The surface this antibody Fv covers is a short, mostly polar stretch of helix and its neighboring loops on a bacterial rhodanese domain-containing protein.

Target sequence: MPKTFGQMVSEAMAAVTAVKPAEAQRRLQQDRNILVIDVRDAADILLTGRIPGAVNISYGSLTYKADQGVPQEWRDPRLQDRSRPIITYCILGPLGTLGAKLLKDMGFTNVAFVEGGIQGWKDAGLPTEAQ

Starting Fv: VH: EVQLVQSGAEVKKPGASVKVSCKASGYTSTSQFIYWVRQAPGQGLEWIGEILLVNGETNFNEKFKSRATLTVDTSTSTAYLELSSLRSEDTAVYYCARLGDDDYWGQGTLVTVSS VL: DIQMTQSPSSLSASVGDRVTITCKASQNIYKNLAWFQQKPGKAPKGLIRSASTLESGVPSRFSGSGSGTDFTLTISSLQPEDFATYYCQQVFDSTLTFGQGTKVEIK

Modelled complex:
């Protein structure tokens, strides 16, 4: 049987830390070095906005942008310190969870995802940015 | 410009409850937490809990979880700590704070629990 | 729960001395450590966040270092106004644990 999307997400959820939107906000208030990554394709951000200060790095490009063995022009300078705290998110949580698992597999030591994604963030009453 | 002003000192008997207020003045963001910290005489700082102003979500030090209640009144920009079943070891100065980008501390509220 | 252990619990030093205070976490907290100063009868004042970043208005004689479990606050040349108690706090998880404090007394 091929592995389903739901099975991949369940396995990732067992391997990475979930943070509720309020806890994510608390961490962001206390630590300016946290990188918040919106792992969606850029067009989807127009529909919801983004978590304040988040950067968009599509899940499809996350691997080579975070790798240190690829040509330097493929790398993202923000992803070259594997000790940097990272919080990933998407719309509802699943893709953000997969993004966190991907970075953990690549040696990032402090990775979490936002439970419920940006929708959960909005449901908690937290503000968003346009773009 | 942002100030946190706390209610005045309280004297309570063991077994009573106390409610300490913390009013924010100046402009405030509702995406901020109010933290509660206490300090017994001659002792260090002890975190009690926190409340997110926008939705009232709380986190507590497990030691206080069964006896502490945190609430917020957004119309008055006031946070509240209620501590029940008071004991003499609850005698302390209680502080509210907004920690993070900028730190703002209340002036402290002395709560004395004595028979 | 993440325990934070400071040492020493107190020290005496002269103006101009270099003072070092340590803080040890019971588990890896990365750089999620803050330092506070508290003078008698006053609320605490933030000094350092993220283990080494000075807060606004804090004199450059204060510095912080460390990561993981071992952290240090250093005062390079102690001044009379530095008589105070110093606390570390982990801000890694929601338990937000303080160290027990280090009292610095001027000889």
């Amino acid at each position: 049987m091929p592995k389903t999307f739901g099975q991949m997400v369940s396995e990732a959820m067992a391997a990475v830390t979930a943070v509720k939107p309020a806890e994510a906000q608390r961490r962001l208030q206390q630590d300016r070095n946290i990188l918040v990554i919106d792992v969606r394709d850029a067009a989807d951000i127009l529909l919801t906005g983004r978590i304040p200060g988040a950067v968009n790095i599509s899940y499809g490009s996350l691997t080579y942008k975070a790798d240190q063995g690829v040509p330097q022009e493929w790398r993202d300078p923000r992803l070259q310190d594997r000790s940097r705290p990272i919080i990933t998110y998407c719309i509802l949580g699943p893709l953000g969870t997969l993004g966190a698992k991907l970075l953990k597999d690549m040696g990032f030591t402090n990775v979490a995802f936002v439970e419920g994604g940006i929708q959960g963030w909005k449901d908690a009453g937290l503000p968003t940015e346009a773009q | 410009e942002v100030q946190l002003v706390q209610s005045g000192a309280e004297v309570k008997k063991p077994g009573a409850s106390v409610k300490v207020s913390c009013k924010a003045s100046g402009y405030t963001s509702t995406s901020q937490f109010i933290y509660w910290v206490r300090q017994a005489p001659g002792q260090g700082l002890e975190w009690i809990g926190e409340i997110l102003l926008v939705n009232g979500e709380t986190n507590f030090n497990e030691k206080f979880k069964s006896r502490a209640t945190l609430t917020v009144d957004t119309s008055t920009s006031t946070a509240y700590l209620e501590l029940s079943s008071l004991r003499s070891e609850d005698t302390a100065v209680y502080y509210c704070a907004r920690l993070g980008d900028d730190d703002y501390w209340g002036q402290g509220t002395l709560v004395t629990v004595s028979s | 729960d993440i325990q934070m252990t400071q040492s020493p619990s107190s020290l005496s030093a002269s103006v101009g001395d270099r003072v070092t205070i340590t803080c040890k976490a019971s588990q890896n907290i990365y750089k999620n450590l803050a330092w506070f100063q508290q003078k008698p009868g006053k609320a605490p004042k933030g000094l350092i966040r993220s283990a080494s970043t000075l807060e606004s208005g804090v004199p450059s004689r204060f510095s912080g270092s460390g990561s993981g479990t071992d952290f240090t606050l250093t005062i390079s040349s102690l001044q009379p106004e530095d008589f105070a108690t110093y606390y570390c706090q982990q801000v890694f998880d929601s338990t937000l644990t303080f160290g027990q404090g280090t009292k610095v007394e001027i000889k």

Numbering is sequential along each chain. Binder residues are marked VH or VL, and unmarked residues belong to the target. The helix presents A22, Q25, R26, Q29 and Q30, while the loops supply R32, T109, N110 and the stretch from A124 to P127.

All structures and effects described here come from computational prediction, not measurement. Each design is built on and compared with the best one so far, called the template.

Q: VH L99 grazes Q30, and VH D101 forms a salt bridge with R32. What does VH L99F + VH D101Y do in CDR-H3?

A: Predicted binding is weaker, and no reliable pose emerges. Losing the charge pair or adding two rings could be responsible.

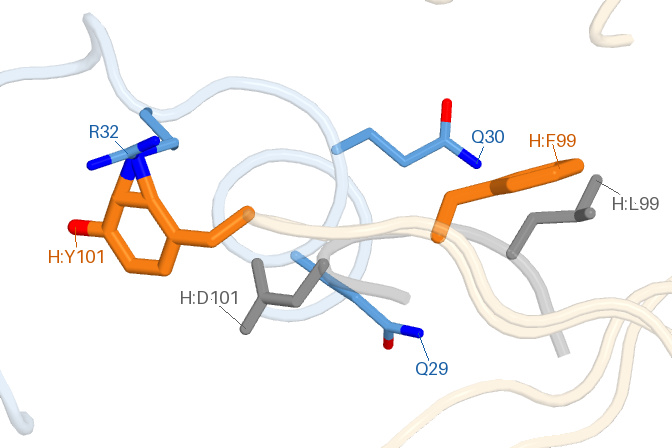
VH L99F + VH D101Y near Q29, Q30 and R32, with old side chains gray, new ones orange and target residues blue. The close-ups each come from a single predicted structure, whose polar contacts are dashed; the text goes by what most predictions agree on, which may be fewer bonds.

Q: In CDR-H1, VH Q32 lies against Q29 and hydrogen bonds to it. How does VH Q32Y fare?

A: Computed binding goes up, and this becomes the template. Tyrosine rests on Q29 without that hydrogen bond, while VH F33 and VH D101 gain backbone hydrogen bonds with Q29 and VL R49 loses its bond to Q30. The ring may seat Q29 better against the VH loops.

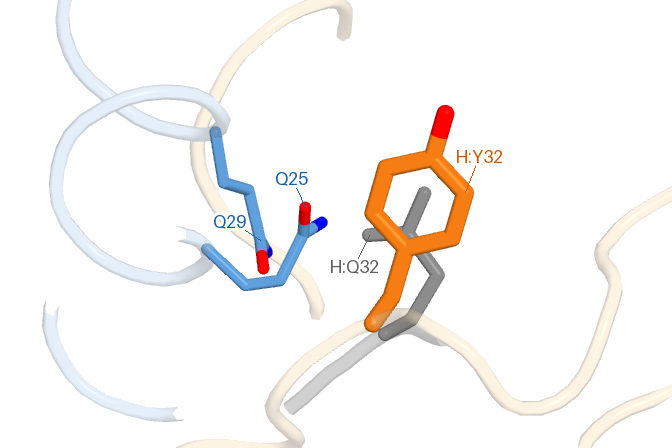
VH Q32Y with target Q25 and Q29.

Q: VL Y30, in CDR-L1, leans on N110. What follows from VL Y30H?

A: The mutation is expected to enhance affinity and is kept. Histidine also leans on N110, so the contacts do not explain the gain.

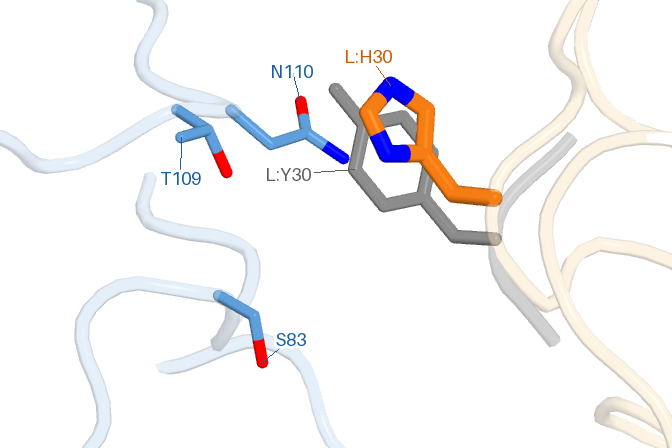
VL Y30H with target S83, T109 and N110.

Q: VH F33 in CDR-H1 covers A22 and R26 and has a backbone hydrogen bond to Q29, while VL S94 in CDR-L3 skims R26. What about VH F33V + VL S94R?

A: Computed binding goes down sharply, leaving no trustworthy pose. Valine probably cannot cover the helix as the ring does, and arginine may repel R26, but these effects are not separated.

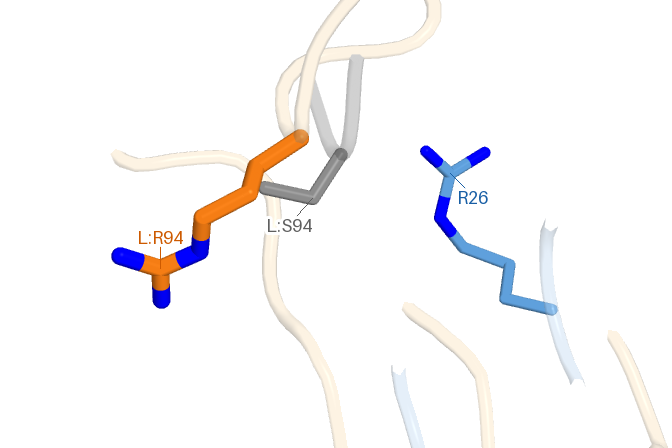
VL S94R beside target R26, laid onto the template's pose.

Q: VH Y32 rests on Q29. What happens with the aliphatic side chain of VH Y32L?

A: Predicted binding is much weaker. Leucine hardly reaches Q29, and the backbone hydrogen bond between VH D101 and Q29 disappears. With neither tyrosine's flat face nor glutamine's amide, leucine seems poorly equipped to hold Q29.

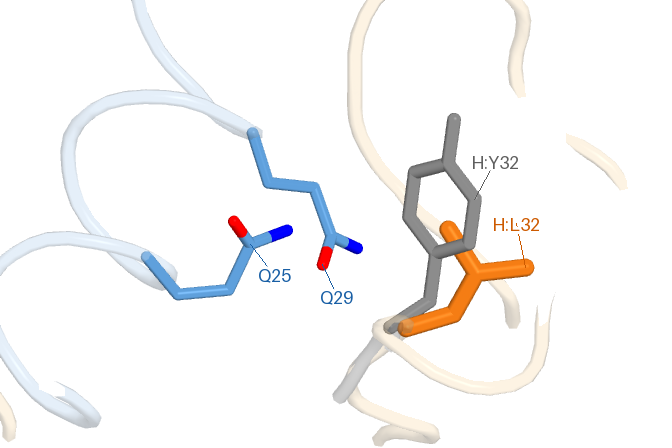
VH Y32L with target Q25 and Q29.

Q: In CDR-H2, VH V54 sits against G125, and VH N55 hydrogen bonds to the backbone of A124. What is the effect of VH V54G + VH N55S?

A: The pair is predicted to diminish binding greatly, and the pose becomes uncertain. Shorter residues may fail to reach this target loop, and glycine may also loosen CDR-H2.

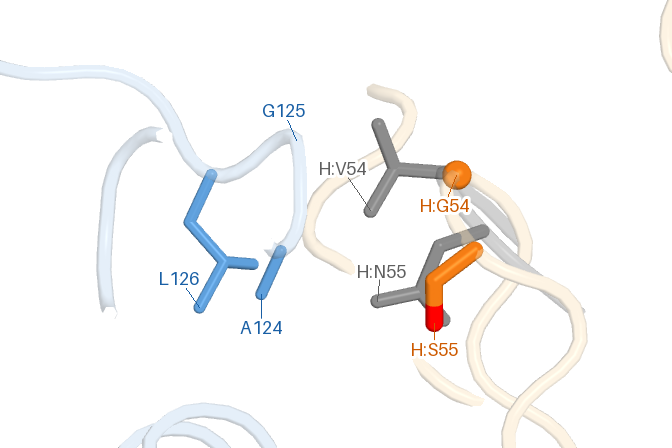
VH V54G + VH N55S with target A124, G125 and L126.

Q: In CDR-L3, VL F92 makes a backbone hydrogen bond to R26, which VL D93 only brushes. How does VL F92Y + VL D93E compare?

A: It is predicted to be beneficial, and both mutations join the template. Their contacts stay the same, while VH E50 stops packing against R26. One possibility is that the longer glutamate places its negative charge more favorably near R26, although no salt bridge appears.

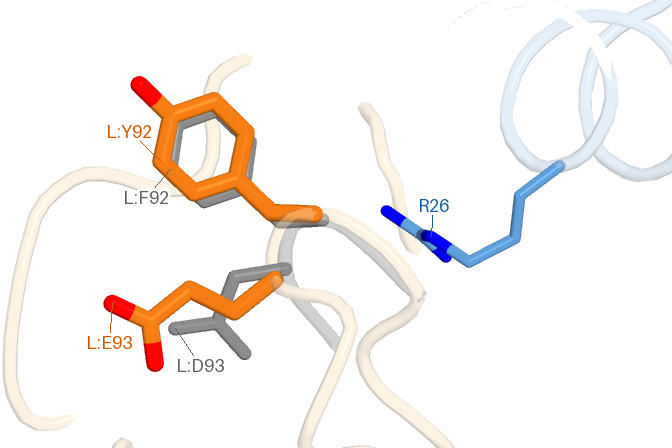
VL F92Y + VL D93E with target R26.

Q: In the current template, the framework residue VL R49 lies against Q30 and once again hydrogen bonds to it. What does VL R49Q do?

A: It is expected to reduce affinity substantially, and the Fv cannot be placed with confidence. Glutamine can also donate hydrogen bonds, so arginine's reach or charge probably matters.

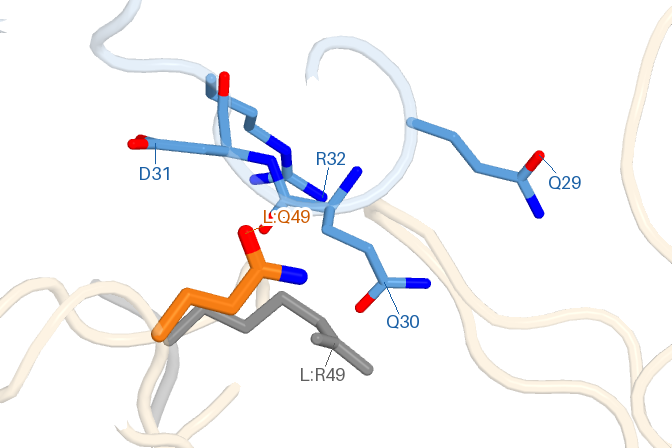
VL R49Q laid onto the template's pose, with target Q29, Q30, D31 and R32.

Q: VH L52 in CDR-H2 contacts A22, and VH G100 in CDR-H3 lightly touches Q29 and Q30. What comes of VH L52R + VH G100L?

A: Predicted binding is far weaker, with no dependable pose. A charged group is a poor partner for alanine's methyl, and leucine may not fit where glycine does. Either could account for the loss.

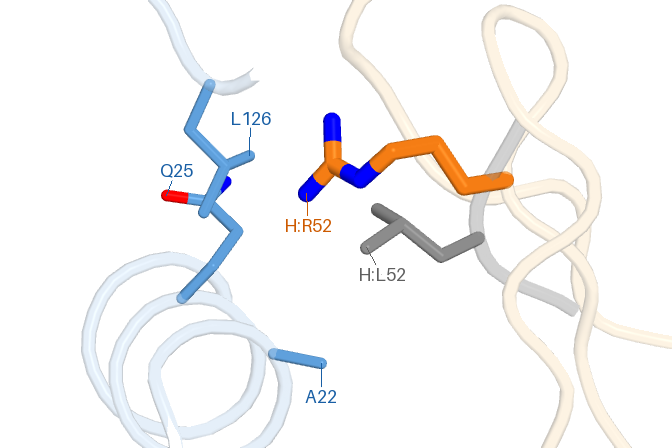
VH L52R laid onto the template's pose, with target A22, Q25 and L126.

Q: VL E93 brushes R26. What happens when VL E93D restores the starting residue while VL Y92 stays?

A: Computed binding goes down. Aspartate brushes R26 too, so the contacts offer no explanation. The reversal does isolate this position, showing that glutamate contributes to the predicted gain when VL Y92 is present.

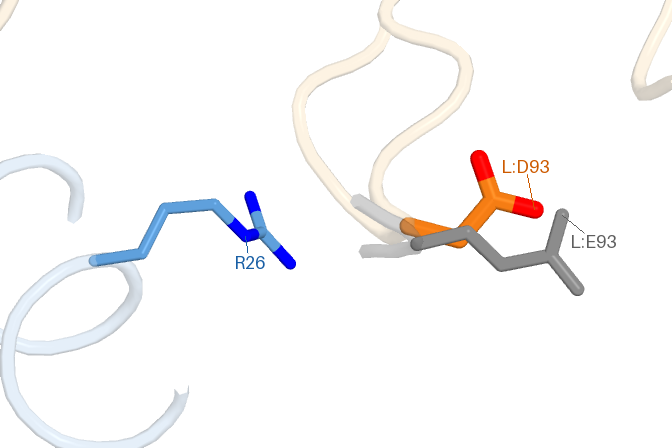
VL E93D with target R26.

Q: VH N55 hydrogen bonds to the backbone of A124, and VL E55 in CDR-L2 forms a salt bridge with R32. How does VH N55D + VL E55Y fare?

A: The design is predicted to be strongly deleterious and has no convincing pose. Aspartate cannot donate a side-chain hydrogen bond to a backbone carbonyl, and tyrosine lacks the charge to pair with R32, so both interactions are plausibly lost.

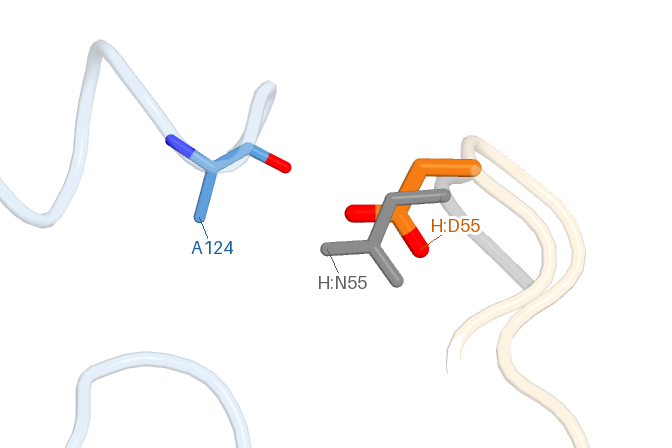
VH N55D beside target A124, laid onto the template's pose.

Q: VH S31, in CDR-H1, has a backbone hydrogen bond to Q25 and nestles against P127. What about VH S31W?

A: It is expected to reduce affinity. Tryptophan keeps both contacts, leaving the cause unclear. Rings often stack well on proline, but here the added bulk finds no new partner.

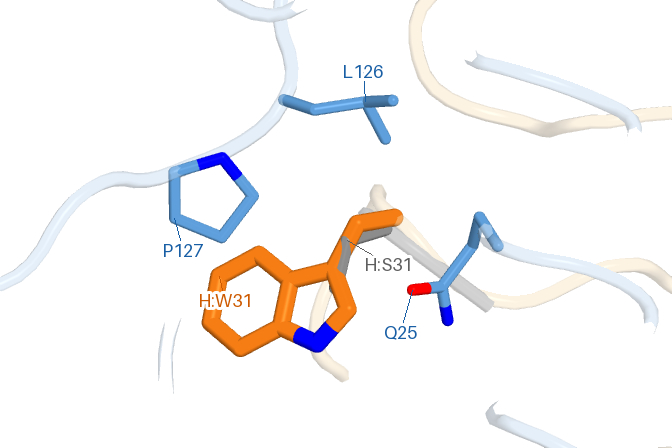
VH S31W with target Q25, L126 and P127.

Q: VL H30 leans on N110. What is the effect of VL H30N?

A: It is predicted to be neutral, and the template keeps histidine. Asparagine makes only glancing contact with N110, so close packing there seems dispensable. Histidine's earlier advantage over tyrosine may instead reflect its smaller size.

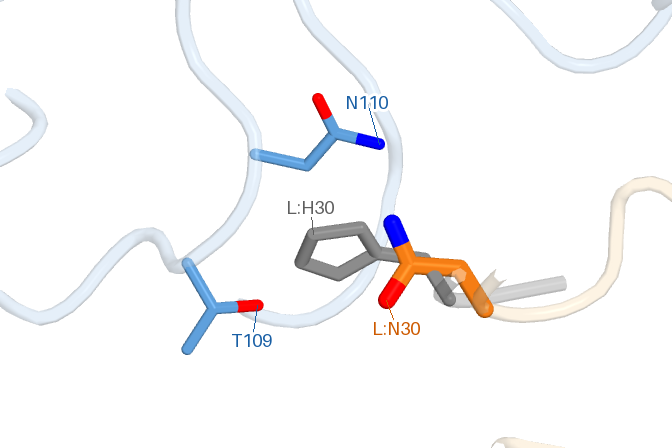
VL H30N with target T109 and N110.

Q: VL E93 has only marginal contact with R26. What does VL E93W bring?

A: Predicted binding is weaker, even though tryptophan gains a backbone hydrogen bond to R26. Losing the negative charge may outweigh that bond. Since aspartate also trails glutamate, both charge and length probably count.

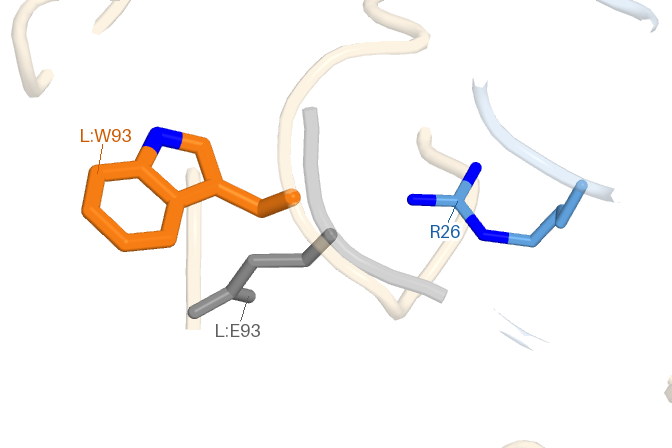
VL E93W with target R26.

Q: VH L53 in CDR-H2 has no consistent target contact, while VL V91 in CDR-L3 sits against Q30 and makes a backbone hydrogen bond to R26. What follows from VH L53P + VL V91T?

A: The pair is predicted to boost binding greatly and is carried forward. Proline still makes no consistent contact, and threonine keeps those of valine. Elsewhere, VH F33 gains packing with Q25 and VH S31 loses it with P127. Proline may stiffen CDR-H2 in a useful shape, and threonine's hydroxyl may suit the polar surroundings, but neither can be credited alone.

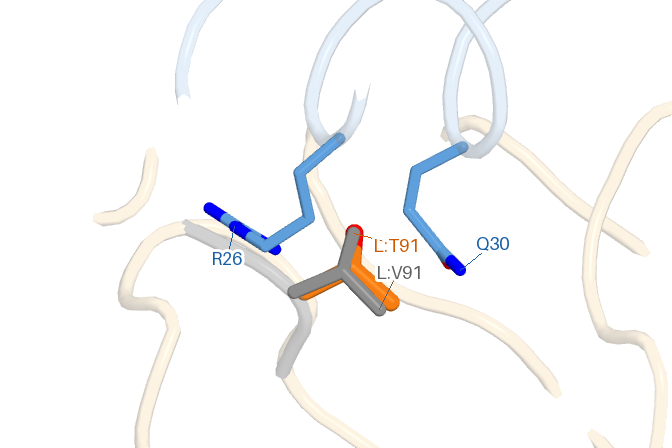
VL V91T with target R26 and Q30.

Q: VH F33 now spans A22, Q25 and R26 and retains its backbone bond to Q29, while VH G100 grazes Q29 and Q30. How does VH F33N + VH G100H compare?

A: Computed binding goes down steeply, and no credible pose remains. Asparagine likely gives up the ring's broad contact, and histidine may crowd the helix.

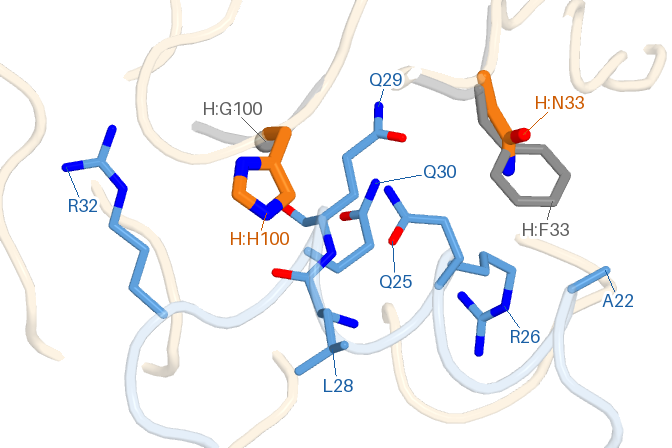
VH F33N + VH G100H laid onto the template's pose, with target residues including A22, Q25, R26, Q29 and Q30.

The best design overall is VH Q32Y + VH L53P + VL Y30H + VL V91T + VL F92Y + VL D93E. Its predicted binding is far stronger than that of the starting Fv, and its interface is modelled with confidence.

Final Fv: VH: EVQLVQSGAEVKKPGASVKVSCKASGYTSTSYFIYWVRQAPGQGLEWIGEILPVNGETNFNEKFKSRATLTVDTSTSTAYLELSSLRSEDTAVYYCARLGDDDYWGQGTLVTVSS VL: DIQMTQSPSSLSASVGDRVTITCKASQNIHKNLAWFQQKPGKAPKGLIRSASTLESGVPSRFSGSGSGTDFTLTISSLQPEDFATYYCQQTYESTLTFGQGTKVEIK

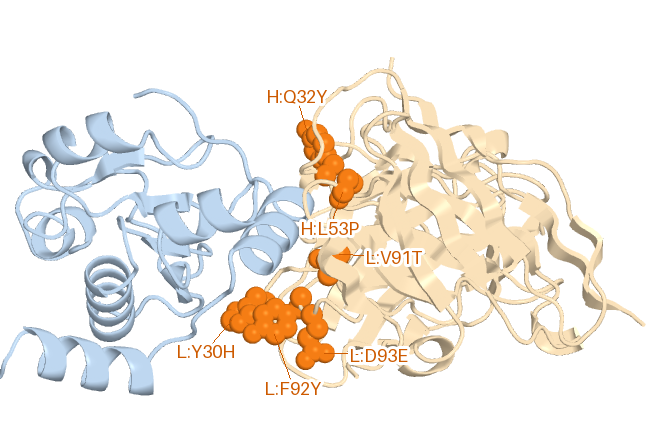
The final complex, with the target pale blue, the binder pale orange and side chains that differ from the start as orange spheres.

The predictions favor a binder that holds the helix with aromatic rings and hydrogen bonds. Tyrosine at VH 32 lies on Q29, phenylalanine at VH 33 spreads over A22, Q25 and R26, and hydrophobic VH L52 meets A22. Q30 takes hydrogen bonds from VH Y35 and the long side chain of VL R49. Backbone hydrogen bonds tie CDR-H3 to Q29 and Q30, and CDR-L3 to R26, which suggests that loop shape matters too.

Around this core, the predictions favor glutamate at VL 93, histidine or asparagine at VL 30, and proline at VH 53 together with threonine at VL 91. They also support keeping VH V54 and VH N55 against the target loop at A124 and G125, acidic residues near R32, and glycine at VH 100, although that evidence, like the evidence for VH F33 and VH L52, comes from paired mutations.

They disfavor leucine at VH 32, glutamine at VL 49, tryptophan at VH 31, and aspartate or tryptophan at VL 93. Every design that adds bulk to CDR-H3 or removes the ring at VH 33 also has weaker predicted binding.